# Designing an antibody Fv against a cold shock domain protein

The target is a cold shock domain-containing protein from the Terrabacteria group: MAAAIDDGKITKIKGSDRQTGTVLWYSSARGFGFITSQSGPDVFVHRRAIVDGSILQEGQIVDYVEVAGQKGPQADEVRVRTP

The starting Fv, numbered sequentially along each chain, is: VH: QVQLQQSGPELVRPGASVKMSCKASGYSIDLYYMHWVKQRPGQALEWIGMIYALKGKITLNQKFRGKATLNVDKSSNTAYMQLSSLTSEDSAVYYCARFSPGSAYWGQGTTLTVSS VL: DIQMTQSPASLSASVGETVTITCRASENIDDNLTWYQQKQGKSPQLLVYNAANLAEGVPSRFSGSGSGTQFSLKINSLQPEDFGGYFCQHSFGGQGTFGGGTKLEVK

Predicted starting complex, target first:
Amino acid sequence: MAAAIDDGKITKIKGSDRQTGTVLWYSSARGFGFITSQSGPDVFVHRRAIVDGSILQEGQIVDYVEVAGQKGPQADEVRVRTP
Amino acid sequence: QVQLQQSGPELVRPGASVKMSCKASGYSIDLYYMHWVKQRPGQALEWIGMIYALKGKITLNQKFRGKATLNVDKSSNTAYMQLSSLTSEDSAVYYCARFSPGSAYWGQGTTLTVSS
Amino acid sequence: DIQMTQSPASLSASVGETVTITCRASENIDDNLTWYQQKQGKSPQLLVYNAANLAEGVPSRFSGSGSGTQFSLKINSLQPEDFGGYFCQHSFGGQGTFGGGTKLEVK
Repeated sequence: MAAAIDDGKITKIKGSDRQTGTVLWYSSARGFGFITSQSGPDVFVHRRAIVDGSILQEGQIVDYVEVAGQKGPQADEVRVRTP
Repeated sequence: QVQLQQSGPELVRPGASVKMSCKASGYSIDLYYMHWVKQRPGQALEWIGMIYALKGKITLNQKFRGKATLNVDKSSNTAYMQLSSLTSEDSAVYYCARFSPGSAYWGQGTTLTVSS
Repeated sequence: DIQMTQSPASLSASVGETVTITCRASENIDDNLTWYQQKQGKSPQLLVYNAANLAEGVPSRFSGSGSGTQFSLKINSLQPEDFGGYFCQHSFGGQGTFGGGTKLEVK
């Protein structure tokens, strides 16, 4: 699925299947990081998108819903999968 | 159990290329980064780069651009690194590693000796 | 790029002494700091992750501390098996950088 990026607007793709990726890095101090997508560019993740409020760590396997953002794909409803 | 088994020692001439392997067992490499690390005798560990096995995404330390090439063969669960244009400065032990939350898995190392 | 400065490079101590090794990051890395022990001729072994968490099987005489830019590894009551190499690493920002290492030698 290609991310839908509207000129400066975030458009959520309703009903999208969950994707699986791997945390590339995450900064708890800055409240964001990136997930390596299986097929597309790296996916931005903000702390508010993490369902259980946990702090992500490099190398964690996560699943998420990919949504369009102003500067590229973003993750929503992010959950850590058991390794 | 997770294990990383690296290929055996290499003795090569300057100017040649070498390809070394890192076979993973106890997990599928698909959703993990495989890291490569250089260590010259008595010196610090030096990060070479990493590859995301599922899609072959590579991130290299700029020092190793043009020197190191990373690949994976998902069907054999094996990562590869090729070093080109070898000089004596490339003589080192090379490790593969998987870094995960709360754990680190290292191969046993491959010794490369570049000798005239 | 985030640089790691590890000190001291070399340290002599006796069995039973307490030693501290430090790493400084050039930028805030939160608690994304890992400590390894490396015996001569062997692969590194994980000691501490996320700055302060002991890895499974690591004796409690090891402890890590710090956050942000300043980090320490403390070894209480050194044992003969503790002599060897020690390295810090960060993996923040999608890169891996190691400190220069500390060689801990018996006095």

All structures and binding effects here are predictions from modelled interfaces, not measurements.

1. The first candidate is heavy-chain S100V, in CDR-H3, where the serine grazes target Glu58. Predicted binding is essentially unchanged, so the parent sequence stays. Valine also reaches target Gly59, but apparently too lightly to matter.

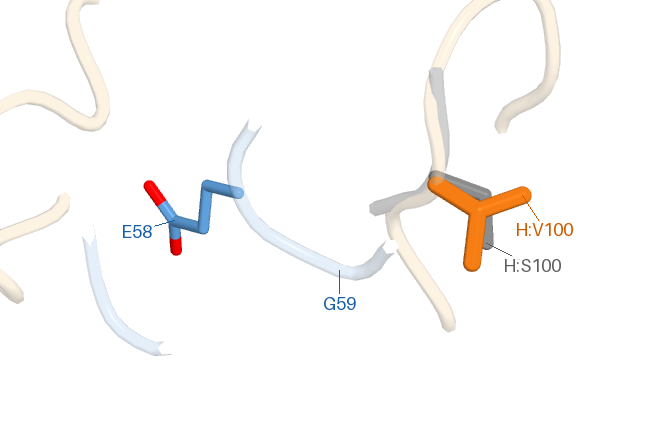
Heavy-chain S100V beside target Glu58 and Gly59, with the old side chain gray, the new one orange and the target blue. Each close-up shows one of several predicted models, with close polar atoms joined by dashes; the text counts only contacts that most of the models share.

2. Next door, heavy-chain P101G removes a proline lying against target Gln57, Gly59 and Gln60. This ranks better and becomes the parent sequence. Gly101 forms a backbone-to-backbone hydrogen bond with target Glu58, and light-chain Asn28 gains a backbone hydrogen bond to target Arg30. Glycine's flexibility and free amide NH probably let the loop pair with the target's main chain.

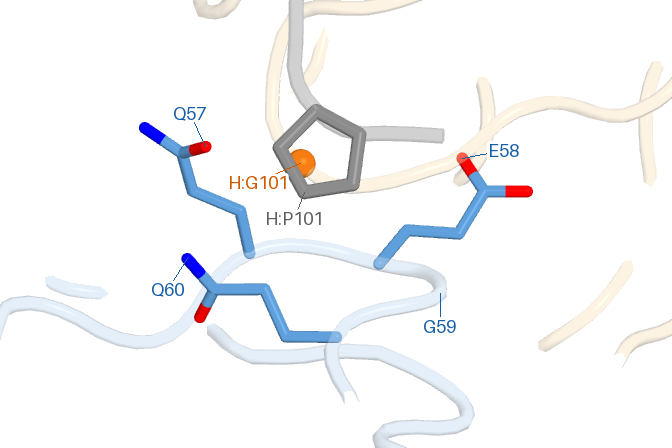
Heavy-chain P101G with target Gln57, Glu58, Gly59 and Gln60.

3. Heavy-chain L54I alters a CDR-H2 leucine resting on target Gln38. The mutation is predicted to be tolerated, without gain, and is not kept. Isoleucine covers the same glutamine, now joined by heavy-chain Lys55, while the light-chain Asn28 bond disappears. Either aliphatic shape seems to serve.

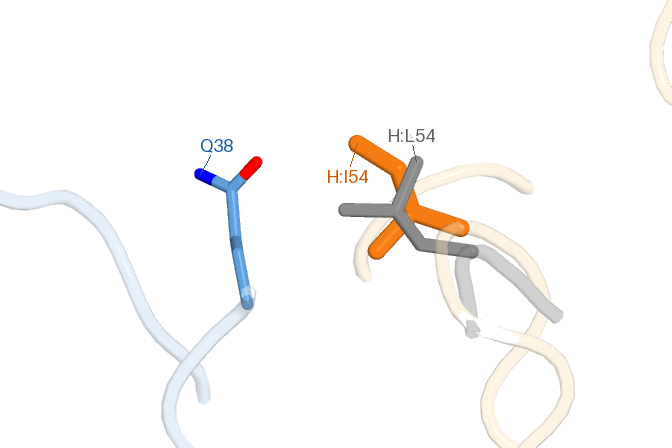
Heavy-chain L54I with target Gln38.

4. Heavy-chain G101V is combined with light-chain D30T and F92I. Gly101 bonds to the target's Glu58 backbone; Asp30 bonds to target Ser27, touches Ala29 and pairs with Arg30; Phe92 lies against target Trp25 and Arg30. The candidate ranks far worse, with no reliable docking. Crowding at 101, the lost charge or the lost ring could each be responsible.

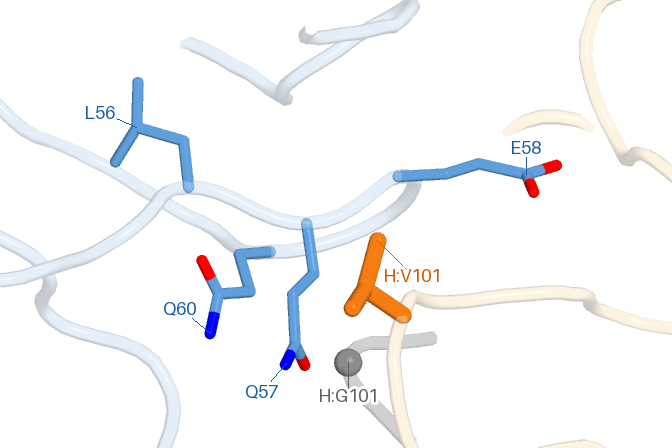
Heavy-chain G101V overlaid on the parent pose, near target Leu56, Gln57, Glu58 and Gln60.

5. This candidate carries heavy-chain Y33N with light-chain Y49A and S91T. Tyr33 covers target Leu24 and Thr36 and hydrogen-bonds to the latter, framework Tyr49 meets target Gln57, and Ser91 bonds to target Glu58. Together they are predicted to be very damaging, and the complex is poorly defined. Losing two aromatic surfaces is a plausible cause, though no mutation is isolated.

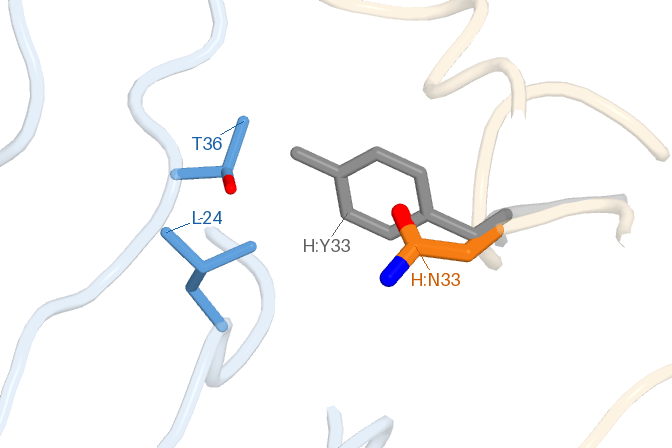
Heavy-chain Y33N overlaid on the parent pose, with target Leu24 and Thr36.

6. Heavy-chain Y32K and G102H accompany light-chain Y49F. In the parent sequence, Tyr32 sits on target Ile61, while Gly102 makes a backbone hydrogen bond to target Gln57 and Tyr49 leans on that glutamine. Predicted binding is greatly reduced, and the pose shifts. Lys32 keeps Ile61 and bonds to the target's Gly59 backbone, but His102 only brushes target Gln57 and Pro83, and Phe49 makes no stable contact. Light-chain Asn28, Asn32 and Phe92 also lose their holds on target Arg30, Tyr26 and Trp25, respectively, suggesting that the disturbance spreads across the interface.

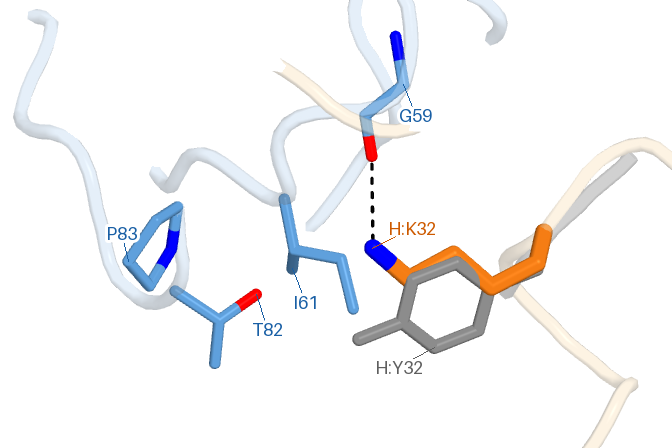
Heavy-chain Y32K with target Gly59, Ile61, Thr82 and Pro83.

7. Heavy-chain L31M and F99Y come with light-chain G94M. Leu31 contacts target Gln38 and Ile61 and makes a backbone hydrogen bond to Thr22. Phe99 skims target Glu58 and Gly59, and Gly94 skims Leu24 and Trp25. The combination is predicted to weaken binding sharply, and no trustworthy pose emerges. There may be no room for the added bulk, but the contacts do not say where.

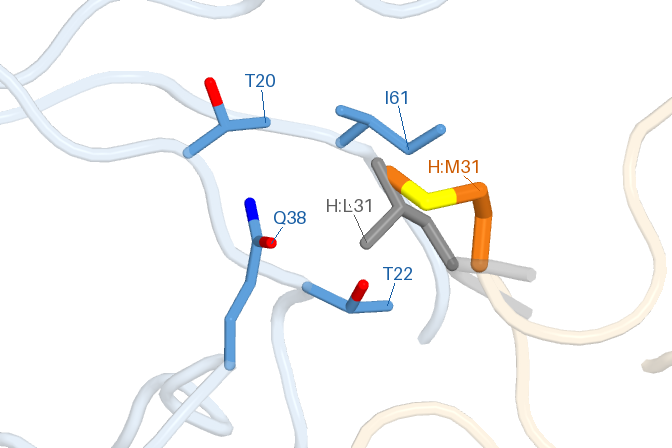
Heavy-chain L31M overlaid on the parent pose, with target Thr20, Thr22, Gln38 and Ile61.

8. The mutations here are heavy-chain Y52I, L54N and G101Q. Tyr52 hydrogen-bonds to target Thr22 and covers it and Thr36, Leu54 rests on Gln38, and Gly101 pairs with the Glu58 backbone. This ranks far worse, leaving the binding mode uncertain. Both candidates that replace Gly101 fare badly, consistent with a need for glycine, although both carry other mutations.

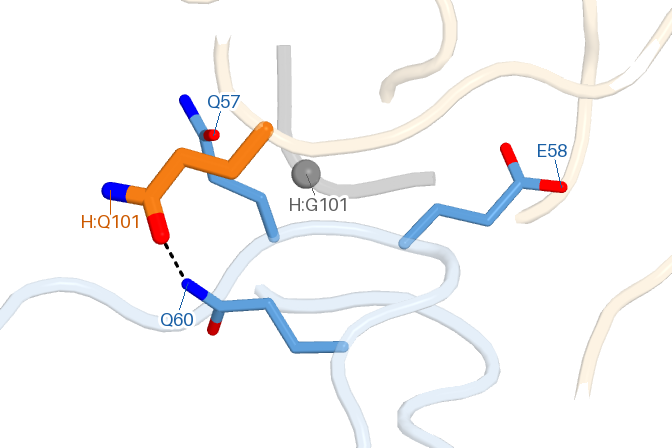
Heavy-chain G101Q with target Gln57, Glu58 and Gln60.

9. Heavy-chain A53P changes a CDR-H2 alanine with no persistent target contact. Predicted binding is about the same, and the parent sequence stands. Proline also stays clear of the target, and the loop presumably accommodates its ring.

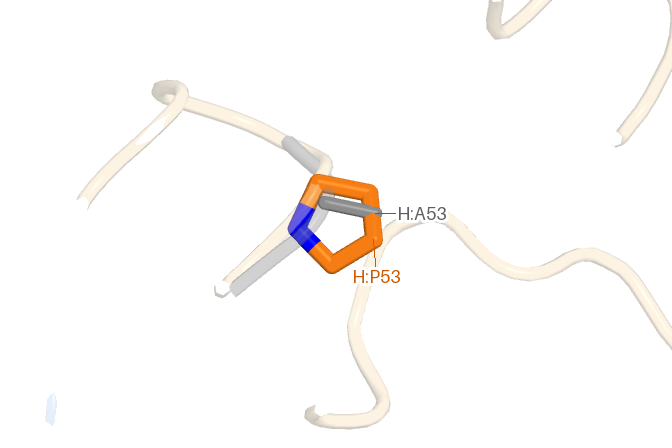
Heavy-chain A53P, with no target residue close enough to draw.

10. Light-chain D30S replaces the CDR-L1 aspartate that bonds to target Ser27, touches Ala29 and forms a salt bridge with Arg30. Alone, it is predicted to be severely damaging, with no dependable pose. Serine is shorter and neutral, so the carboxylate probably anchors this loop. The threonine in candidate 4 lacks it too.

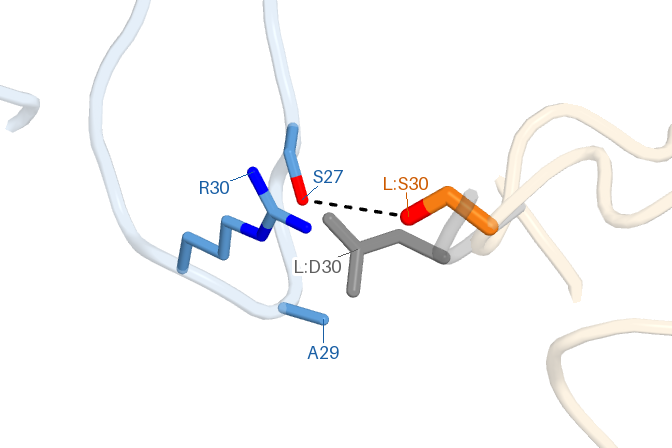
Light-chain D30S with target Ser27, Ala29 and Arg30.

11. Light-chain N32D changes an asparagine that hydrogen-bonds to the backbone of target Tyr26. The candidate ranks much worse and cannot be placed with confidence. Aspartate has nearly the same shape but cannot donate a hydrogen bond, and its charge would likely repel a backbone carbonyl.

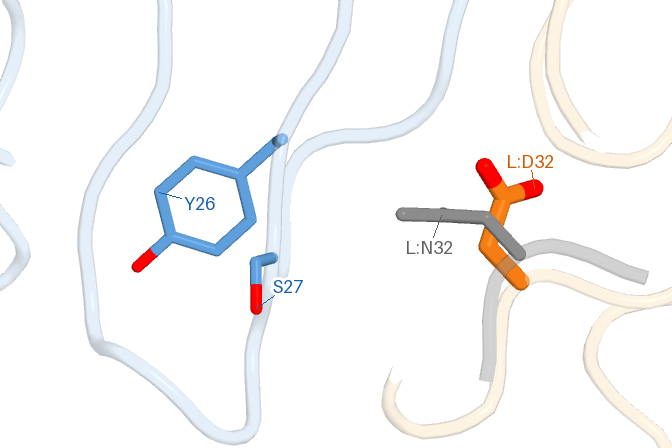
Light-chain N32D overlaid on the parent pose, with target Tyr26 and Ser27.

12. Light-chain G93R puts a long side chain in CDR-L3, where glycine scarcely meets target Trp25. It is predicted to strengthen binding and enters the parent sequence. Arg93 lies against the tryptophan, plausibly adding buried surface and a cation–π attraction.

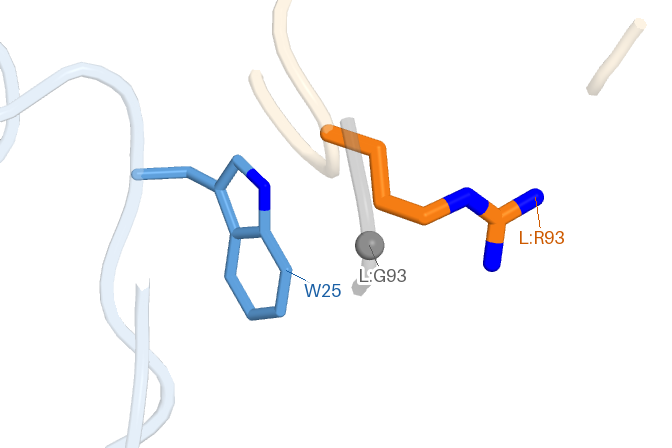
Light-chain G93R with target Trp25.

13. Heavy-chain K57E reverses the charge of a CDR-H2 lysine paired with target Asp42. Predicted binding falls steeply. Glu57 finds no lasting partner and the pose moves, most likely because repulsion replaces the salt bridge.

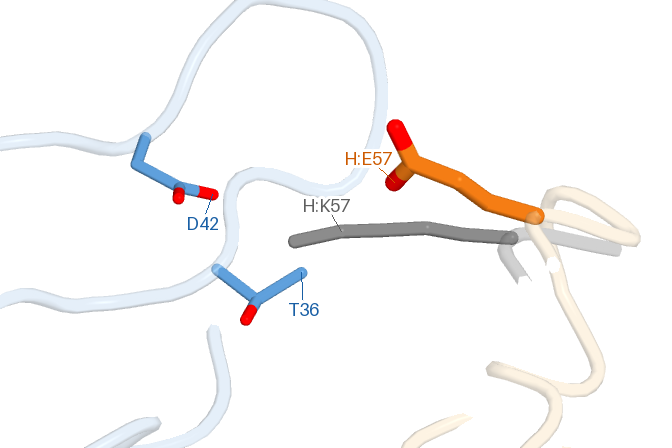
Heavy-chain K57E with target Thr36 and Asp42.

14. Heavy-chain Y33A joins light-chain N50R and R93E. Tyr33 engages target Leu24 and Thr36, Asn50 grazes Gln57, and Arg93 lies on Trp25. The candidate ranks far worse, without a credible docking. The causes cannot be separated, but removing Tyr33 again accompanies a large loss.

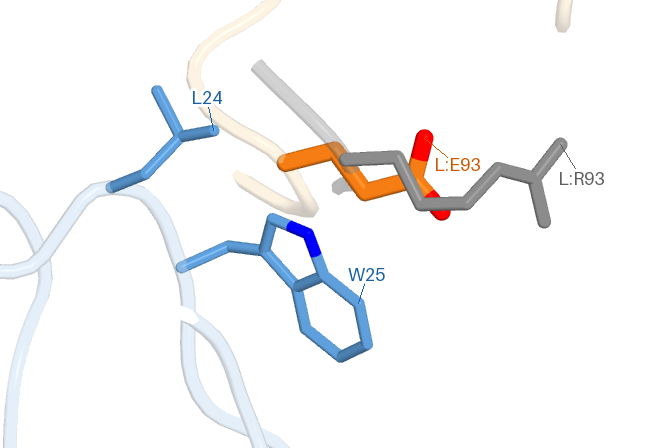
Light-chain R93E overlaid on the parent pose, with target Leu24 and Trp25.

15. Heavy-chain S100V returns alongside light-chain R93G and G96K. Ser100 lightly touches target Glu58 and Gly59, Arg93 lies on Trp25, and Gly96 has no stable partner. Predicted binding is improved, and this becomes the parent sequence. Lys96 forms a salt bridge with target Glu58, Val100 settles against Gly59 and Gln60, and light-chain Asn50 gains a hydrogen bond to Gln57. These apparently outweigh the Trp25 packing surrendered by restoring glycine. The salt bridge is an attractive explanation, but valine, neutral earlier beside Pro101, may now contribute too.

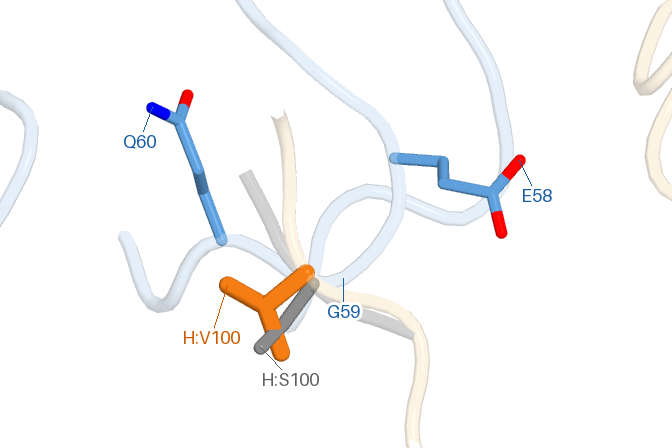
Heavy-chain S100V with target Glu58, Gly59 and Gln60.

16. Heavy-chain K55R changes a lysine that hydrogen-bonds to the backbone of target Ser37 and Gly40. It is predicted to be tolerated, and the parent sequence is retained. Arginine keeps those bonds and adds contact with target Gln38, so either long, basic donor seems adequate.

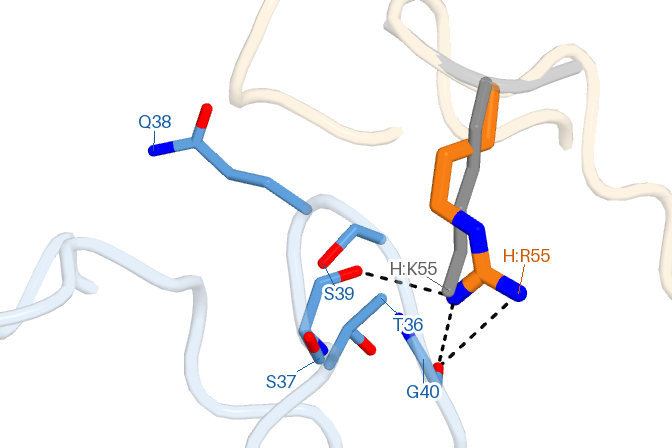
Heavy-chain K55R with target Thr36, Ser37, Gln38, Ser39 and Gly40.

The best design is candidate 15, carrying heavy-chain S100V and P101G and light-chain G96K. It ranks far better than the start and has a confidently predicted interface: VH: QVQLQQSGPELVRPGASVKMSCKASGYSIDLYYMHWVKQRPGQALEWIGMIYALKGKITLNQKFRGKATLNVDKSSNTAYMQLSSLTSEDSAVYYCARFVGGSAYWGQGTTLTVSS VL: DIQMTQSPASLSASVGETVTITCRASENIDDNLTWYQQKQGKSPQLLVYNAANLAEGVPSRFSGSGSGTQFSLKINSLQPEDFGGYFCQHSFGGQKTFGGGTKLEVK

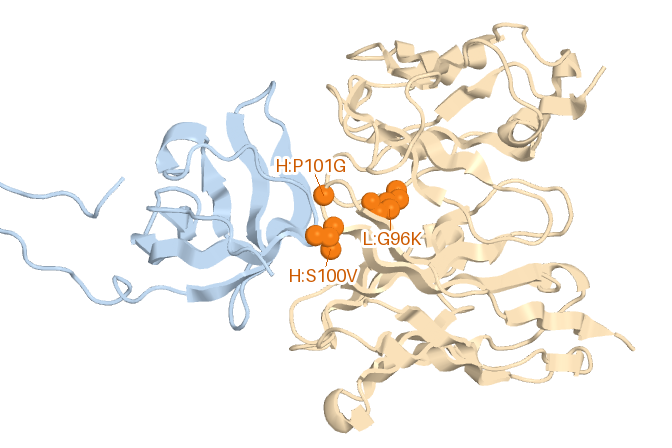
The final complex, with the target pale blue, the binder pale orange and the mutated side chains as orange spheres.

The predictions favor a binder that complements this target's charges: light-chain Asp30 facing target Arg30, heavy-chain Lys57 facing Asp42 and, on evidence from a combined candidate, light-chain Lys96 facing Glu58. They also favor hydrogen bonds to the target's backbone, from light-chain Asn32 at Tyr26, heavy-chain Gly101 at Glu58, and lysine or arginine at heavy-chain 55 beside Ser37 and Gly40.

The modelled packing comes from heavy-chain Tyr33 and Tyr52 over target Thr22, Leu24 and Thr36, heavy-chain Leu31 and Tyr32 on Ile61, and light-chain Phe92 on Trp25 and Arg30, though these were only changed in combination. Heavy-chain 54 accepts leucine or isoleucine against target Gln38. Arginine at light-chain 93 is predicted to help at Trp25, but is untested alongside Lys96.

The clearest things to avoid are neutralizing light-chain Asp30 and placing an acid at light-chain 32 or heavy-chain 57. More tentatively, the predictions argue against shrinking the contacting aromatics or adding side chains at heavy-chain Gly101 and Gly102.